# Designing a nanobody against MutS

The target is a 94-residue sequence, possibly a single domain, from the bacterial DNA mismatch repair protein MutS. The site comprises a loop near its N terminus, a second short loop and an adjoining helical surface.

Target sequence: MMNNIAKFLINGTLDLHTFHPSDVKALVPDYLIECKKIGIYDVRIIHGKGTGVLRGIVHSVLSELSYVAHFQLAGESEGAWGATLVTLKRIASP

Starting nanobody: QVQLQESGGGLVQAGGSLRLSCAASGSISSLYSMGWYRQAPGKQREFVAISYGSFRFIAGSVKGRFTISRDNAKNTVYLQMNSLEPEDTAVYYCNVVTTTNNYWGQGTQVTVSA

This is the structural model for those sequences.
């Protein structure tokens, strides 16, 4: 039986469960850039609670991105699924 | 409701190329993603490529050999598959995601012979 595929939209929520971990390092930066282009500066990345491998990859990638202001693990009430909340830097208007 | 029409699969020798197409018709409300997944015998279905607006992402395992393109006027997504190898043999599924629904095609067989 085919597993449900998490929905992919550029809407501020990225669910990584349907992607191979080896693709996450490339996917996360690209997704965040697209969110920023359409004015979404608060993004939720769902990586799961599992062994923490995917979370580690996500946090490592986020720490290197110059356009990320900060990030933090989501609290219990904010989605106890193993998600990271990301705040992107805004581009100053001309 | 959205209907998906896939085409372009078949038998090809290693090193060859194929172009898959998937046309979506019916009521599509707003922005939506279109993409490709594949499932080889005895394996789980895996991500190949996705498009959303101008956004494109290709799985690392096929990057450089496969490209995805989209004709928004026709609601059609294409997968150009070059330098095909026997491990690319699989059923390729079109996927369309809207804000409310997730649609799958019936799949098209791609067979790459040595």
């Amino acid at each position: 039986m085919m597993n449900n595929i998490a929905k992919f939209l550029i809407n501020g929520t990225l669910d990584l469960h349907t992607f191979h971990p080896s693709d996450v390092k490339a996917l996360v930066p690209d997704y965040l850039i697209e969110c920023k282009k359409i004015g979404i500066y608060d993004v939720r990345i769902i990586h799961g609670k599992g062994t923490g491998v995917l979370r580690g990859i996500v946090h490592s990638v986020l720490s290197e991105l110059s356009y990320v202001a900060h990030f933090q693990l989501a609290g219990e009430s904010e989605g106890a699924w193993g998600a990271t909340l990301v705040t992107l830097k805004r581009i100053a208007s001309p | 409701q959205v209907q998906l029409q896939e085409s372009g699969g078949g038998l090809v020798q290693a090193g060859g190329s194929l172009r898959l197409s998937c046309a979506a018709s019916g009521s599509i409300s707003s922005l939506y993603s279109m993409g490709w997944y594949r499932q080889a015998p005895g394996k789980q279905r895996e991500f190949v490529a996705i498009s959303y607006g101008s956004f494109r992402f290709i799985a690392g395992s096929v990057k450089g050999r496969f490209t995805i393109s989209r004709d928004n006027a026709k609601n059609t997504v294409y997968l150009q598959m070059n330098s095909l190898e026997p491990e690319d043999t699989a059923v390729y599924y079109c996927n369309v995601v809207t804000t409310t629904n997730n649609y799958w095609g019936q799949g098209t067989q791609v067979t790459v012979s040595a």

Residues are numbered sequentially along each chain, not by an antibody scheme. Every change is to the nanobody, whose binding loops are CDR1, CDR2 and CDR3, and each design is compared with the parent sequence, the best so far. All structures and effects on binding are computed estimates, and none has been tested experimentally.

## CDR2 and the target's helical surface

What does Phe55→Arg/Thr100→Trp do, given that Phe55 rests against target Phe8, Asp30 and Glu34, while Thr100 grazes target Lys7?

Result: The design is predicted to bind far worse, with no reliable pose. Arginine might seem suited to the two acidic residues, but losing the ring against target Phe8 may matter more. The bulky tryptophan could also be responsible.

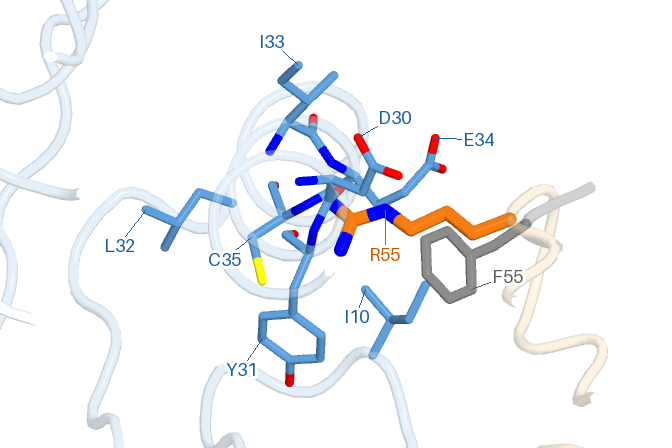
Phe55→Arg overlaid on the parent's pose near target Asp30, Tyr31 and Glu34, with the old side chain gray, the new one orange and target residues blue. Here and below, any dashes link polar atoms that lie close in one sampled model; some don't hold up in repeat predictions, and the text doesn't count them.

How does Ala59→Ile fare, at a position that only brushes target Asp23?

Result: Predicted binding is worse. Ile59 now lies against target Asp23, and a branched hydrocarbon may keep water from that charged group while offering nothing in return.

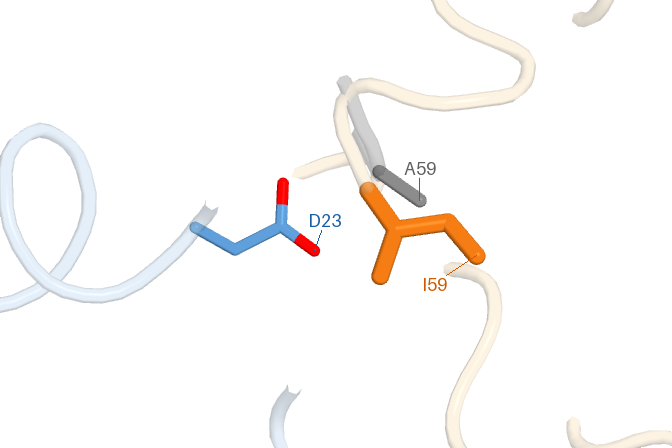
Ala59→Ile beside target Asp23.

What follows from Ser54→Val/Phe55→Asn, where Ser54 has no lasting contact and Phe55 meets target Phe8, Asp30 and Glu34?

Result: This pair is predicted to bind far worse, and its placement is uncertain. A small amide probably cannot cover the ring's surface, although the valine's effect is not separated out.

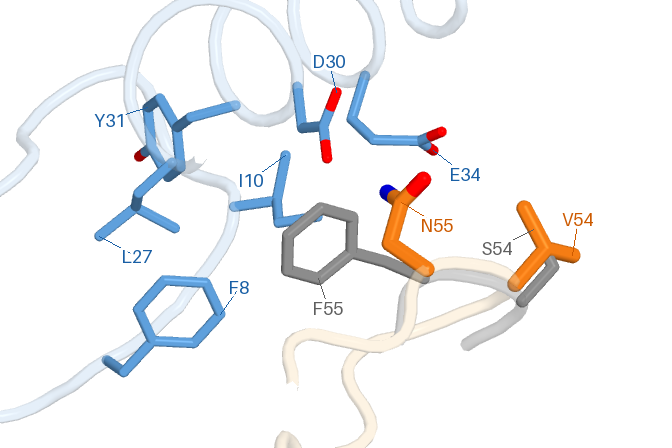
Ser54→Val/Phe55→Asn overlaid on the parent's pose near target Phe8, Asp30 and Glu34.

## The CDRs along the target's N-terminal loop

Tyr52 lies against target Leu9 and Ile10, and Thr99 skims that same leucine. What happens with Tyr52→Pro/Thr99→Asn?

Result: The modeled complex loses any dependable pose, and the design is predicted to bind far worse. Proline lacks a backbone NH and restricts the chain, so it may distort CDR2, though either change could be the cause.

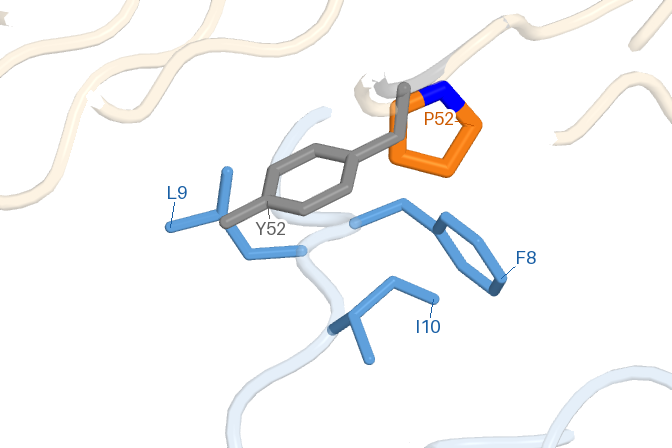
Tyr52→Pro beside target Phe8, Leu9 and Ile10.

What about Tyr52→Gln/Val97→Pro/Asn101→Asp? Tyr52 contacts target Leu9 and Ile10, Val97 contacts target Lys7 and Leu9, and Asn101 has no steady partner.

Result: The design is predicted to bind better and becomes the parent sequence. Gln52 keeps contact with target Ile10 and hydrogen-bonds to its backbone. Pro97 retains only target Lys7, to which the backbones of Asp101 and Thr98 form hydrogen bonds, and Ile50 reaches target Phe19. Polar pairing along the loop may explain the gain, but no single change can be credited.

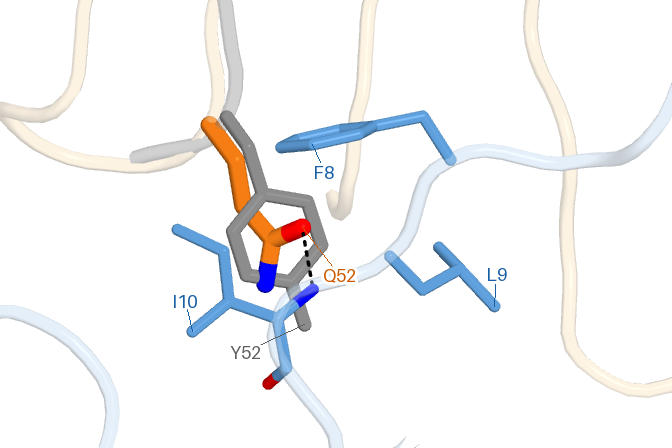
Tyr52→Gln beside target Phe8, Leu9 and Ile10.

Phe55 now touches target Phe8, Ile10, Asp30 and Glu34, while Pro97 touches target Lys7. What does Phe55→Asn/Pro97→Val do?

Result: Predicted binding is far worse, and no convincing pose emerges. Valine at 97 was compatible with the starting complex, so losing the ring at 55 is the likelier cause.

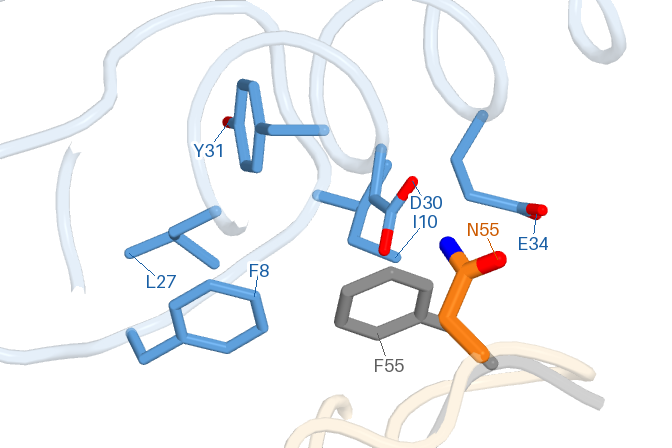
Phe55→Asn overlaid on the parent's pose near target Phe8, Ile10, Asp30 and Glu34.

How does Ser29→Thr/Pro97→Val compare, with Ser29 making no regular contact and Pro97 against target Lys7?

Result: This design is predicted to bind better and takes over as the parent sequence. Val97 spans target Lys7, Phe8 and Leu9, while Thr29 still has no steady partner. The contact between Ile50 and target Phe19 disappears, as does Thr98's hydrogen bond. Valine's broader packing plausibly outweighs these losses, though an indirect effect of Thr29 is possible.

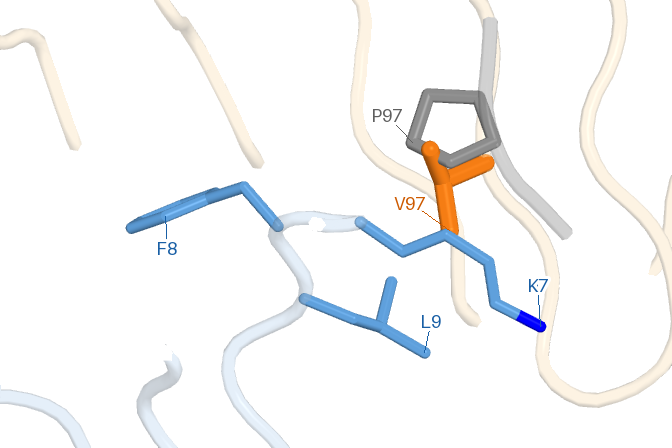
Pro97→Val beside target Lys7, Phe8 and Leu9.

What comes of Leu31→Ile/Gln52→Tyr/Asn102→Asp? Leu31 leans on target Leu9, Gln52 hydrogen-bonds to the backbone of target Ile10, and Asn102 sits against target Lys7.

Result: The three together are predicted to bind far worse. Tyr52 covers target Phe8, Leu9 and Ile10 but lacks the hydrogen bond. Ile31 lets go of target Leu9, which Tyr32 picks up, and Asp102 stays against target Lys7. The added packing apparently fails to repay the lost interactions.

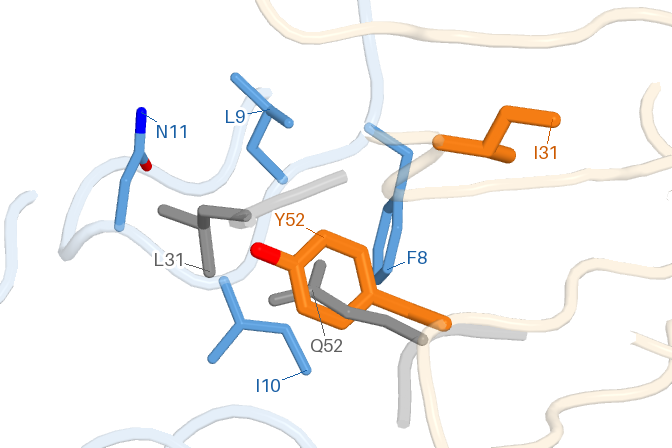
Leu31→Ile/Gln52→Tyr near target Phe8, Leu9, Ile10 and Asn11.

What does Phe55→Glu do alone, replacing the ring that meets target Phe8, Ile10, Asp30 and Glu34?

Result: With this single change the design is predicted to bind far worse and cannot be placed with confidence. Repulsion from the target's acids may contribute, but designs with positive or neutral polar residues here also lose their pose, pointing to the missing ring.

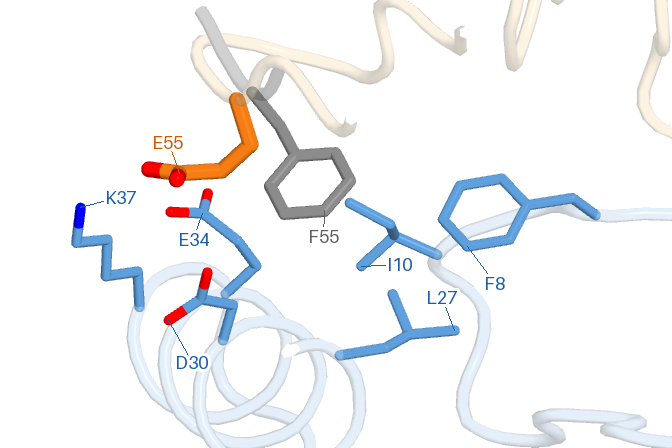
Phe55→Glu overlaid on the parent's pose near target Phe8, Ile10, Asp30 and Glu34.

Ser33 and Gln52 hydrogen-bond to the backbones of target Phe8 and Ile10, respectively. How does Ser33→Leu/Gln52→Ser turn out?

Result: It is predicted to bind far worse, without a well-defined pose. Leucine's side chain cannot hydrogen-bond, and serine may be too short to stand in for glutamine, so both links to the loop could be lost.

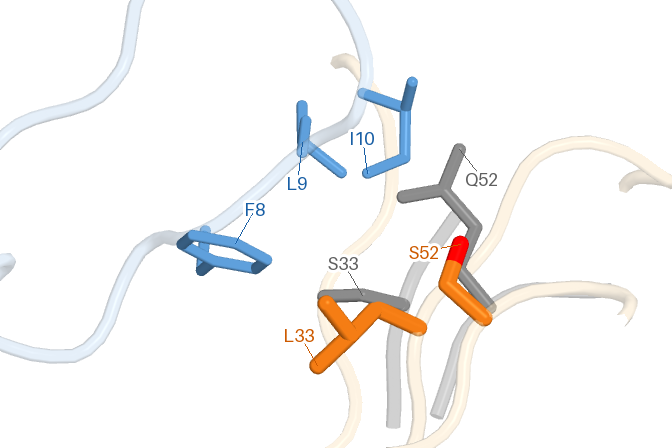
Ser33→Leu/Gln52→Ser near target Phe8, Leu9 and Ile10.

## CDR3, CDR1 and the stretch around target Lys7

What is the effect of Asn102→Trp, where the asparagine contacts target Lys7?

Result: Predicted binding is better, making this the new parent sequence. Trp102 extends across target Ile5, Ala6 and Lys7. In the framework, Gln44 gains contact with target Asn4, and Arg45's backbone hydrogen-bonds to that residue. The broad indole ring probably buries nonpolar surface and helps settle the target's N terminus against the nanobody.

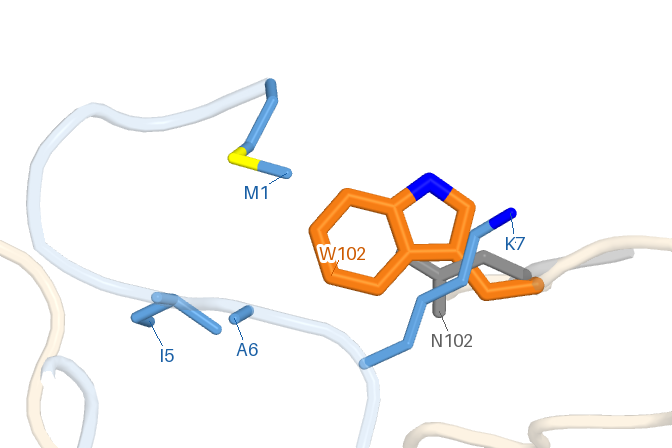
Asn102→Trp beside target Ile5, Ala6 and Lys7.

What happens with Ser33→Gln/Asp101→Thr, when Ser33 hydrogen-bonds to the backbone of target Phe8 and Asp101 now only grazes target Lys7?

Result: The design is predicted to bind far worse, and its pose is unresolved. Glutamine can hydrogen-bond but, like leucine, is much larger than serine, suggesting limited room at 33. Both of those substitutions come with a second change, so this remains an inference.

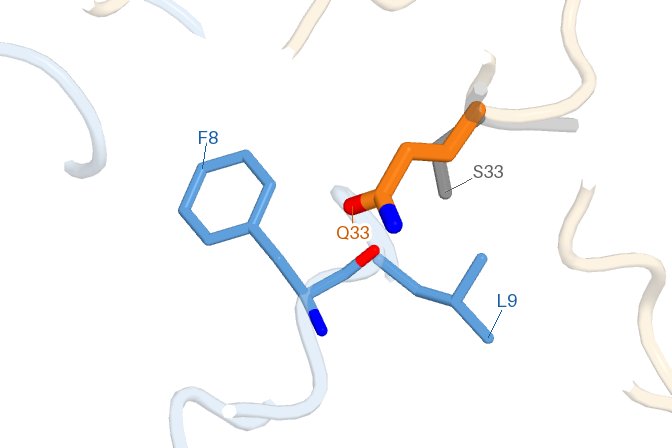
Ser33→Gln beside target Phe8 and Leu9.

## CDR1 and CDR2 around target Phe8 to Ile10

How does Leu31→Tyr/Tyr32→Phe fare, with Leu31 against target Leu9 and Tyr32 just brushing it?

Result: Predicted binding is about the same, and the parent sequence stays. The binder's Tyr31 contacts target Leu9 and Ile10 and hydrogen-bonds to the latter's backbone, while Phe32 remains marginal. The contacts do not explain why these additions bring no gain.

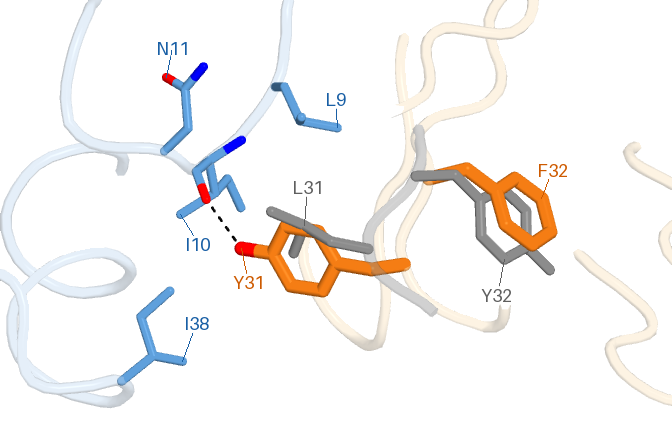
Leu31→Tyr/Tyr32→Phe near target Leu9, Ile10 and Asn11.

Ile50 rests on target Phe8. What does Ile50→Arg do?

Result: This variant is predicted to bind far worse and finds no trustworthy pose. A long, charged side chain probably fits poorly where compact isoleucine meets the target's aromatic ring.

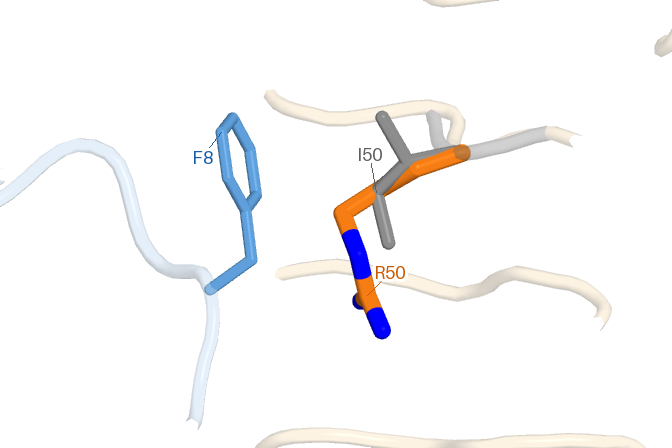
Ile50→Arg overlaid on the parent's pose beside target Phe8.

What follows from Gln52→Val/Thr99→Val, given Gln52's hydrogen bond to the backbone of target Ile10 and Thr99's faint contact with target Leu9?

Result: Binding is predicted to be far worse. Val52 touches target Phe8 and Ile10 without a hydrogen bond, and Val99 has no steady contact. Tyr32 replaces Leu31 against target Leu9 and bonds to the backbone of target Ile10, while Gln44 and Arg45 lose their links to target Asn4. Removing the glutamine may shift how the loop sits, although Val99 could contribute.

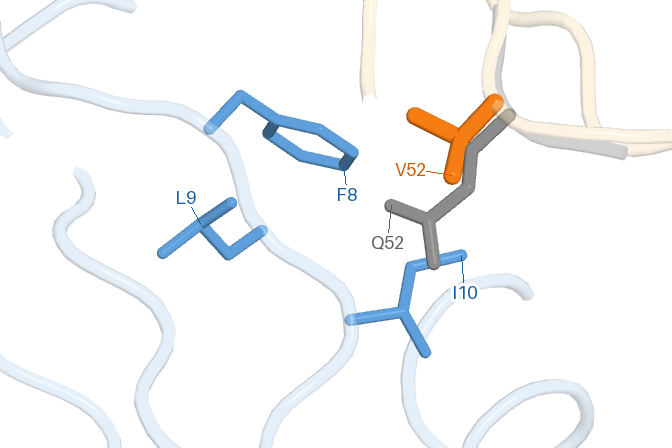
Gln52→Val beside target Phe8, Leu9 and Ile10.

What about Tyr32→Asp, at a residue that only skims target Leu9?

Result: Predicted binding is essentially unchanged, so the parent sequence is kept. Asp32 makes no lasting contact, and Gln52 touches target Leu9 in place of Leu31. Position 32 seems peripheral enough to accept either a ring or a charge.

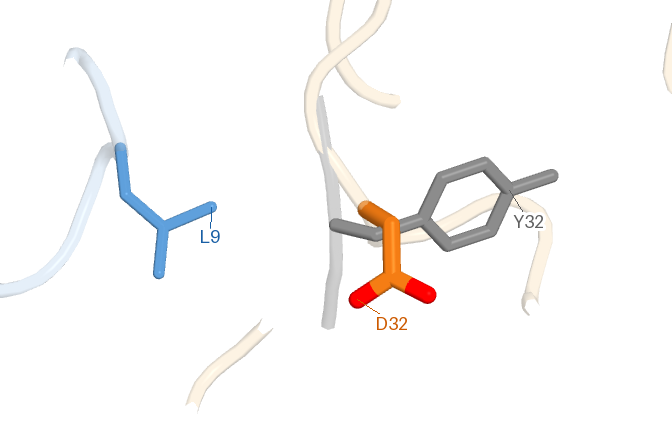
Tyr32→Asp beside target Leu9.

## CDR2 and CDR3 together

Gln52 bonds to the backbone of target Ile10, Asp101 grazes target Lys7, and Trp102 covers target Ile5, Ala6 and Lys7. What does Gln52→Tyr/Asp101→Asn/Trp102→Asn do?

Result: These reversions are predicted to bind far worse. Tyr52 contacts target Leu9 and Ile10 without the hydrogen bond, Asn101 has no steady partner, and Asn102 only brushes target Ile5 and Lys7. Leu31, Tyr37 and Gln44 lose contact with target Leu9, Ile5 and Asn4, respectively. The hold probably weakens at both ends of the loop.

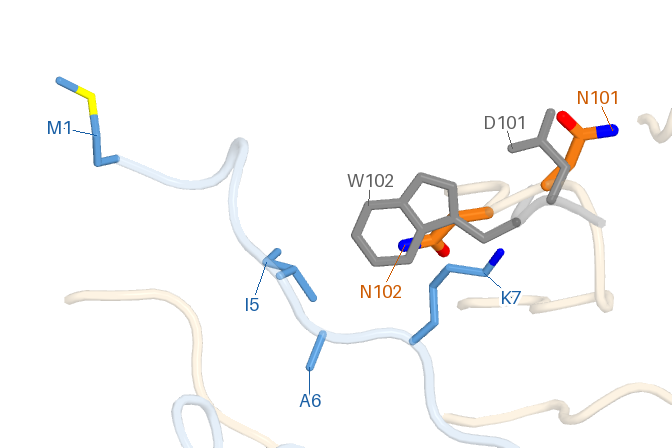
Asp101→Asn/Trp102→Asn near target Ile5, Ala6 and Lys7.

How does Gln52→Ala/Asp101→Tyr/Trp102→Asn compare, replacing the same residues that meet target Ile10, Lys7 and Ile5 through Lys7, respectively?

Result: Far worse binding is predicted. Ala52 touches target Ile10 but has no side-chain hydrogen bond, Tyr101 finds no regular contact, and Asn102 keeps only target Lys7. Gln44 and Arg45 release target Asn4, and Val97 loses target Phe8. A ring at 101 apparently cannot make up for the losses at 52 and 102.

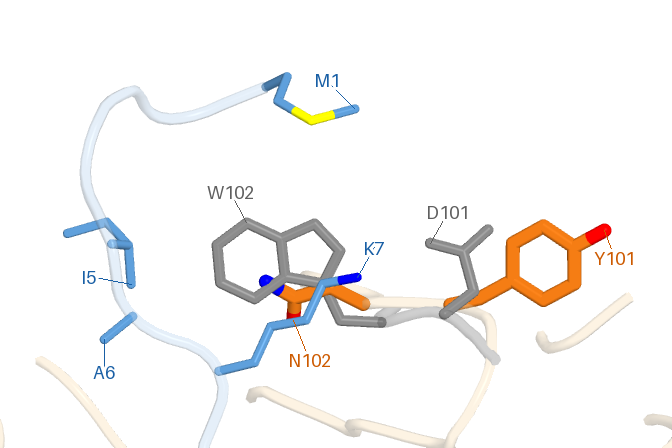
Asp101→Tyr/Trp102→Asn near target Ile5, Ala6 and Lys7.

## What the target wants from a binder

The best design carries Ser29→Thr/Tyr52→Gln/Asn101→Asp/Asn102→Trp. It is predicted to bind far better than the starting nanobody, with a confidently modeled interface.

Final sequence: QVQLQESGGGLVQAGGSLRLSCAASGSITSLYSMGWYRQAPGKQREFVAISQGSFRFIAGSVKGRFTISRDNAKNTVYLQMNSLEPEDTAVYYCNVVTTTDWYWGQGTQVTVSA

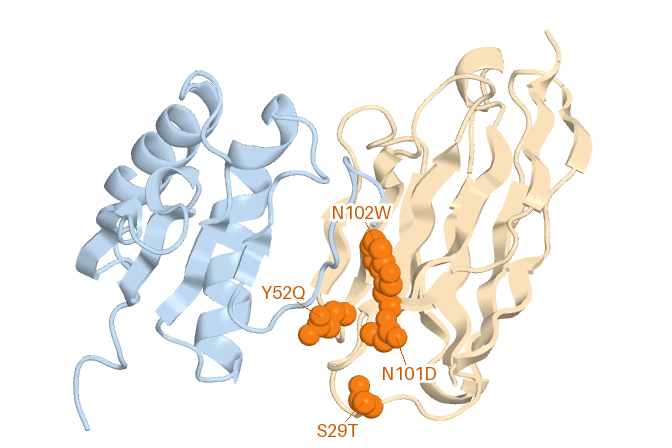
The whole final complex, with the target pale blue, the binder pale orange and side chains that differ from the start as orange spheres.

The predictions favor nonpolar packing around target Phe8, supplied by binder Ile50, Phe55 and Val97, and the broad ring of Trp102 over target Ile5 to Lys7. They also favor side chains that hydrogen-bond to the loop's backbone: a small serine at 33 and a longer glutamine at 52, although neither position is changed in isolation.

Other binder contacts complete the surface but are not varied. Phe57 and Gly60 meet the target's helical surface, Phe47 meets target Phe19, and Tyr37, Gln44, Arg45 and Trp104 hold the target's N terminus. Position 32 appears tolerant, and the separate value of Thr29 and Asp101 is unresolved.

The predictions argue against charge at binder position 50, polar or charged replacements at 55, bulk at 33, isoleucine at 59 and giving up Gln52 or Trp102. Added contacts alone do not ensure better predicted binding, and the side chains favored here match the size and chemistry of the patch they face.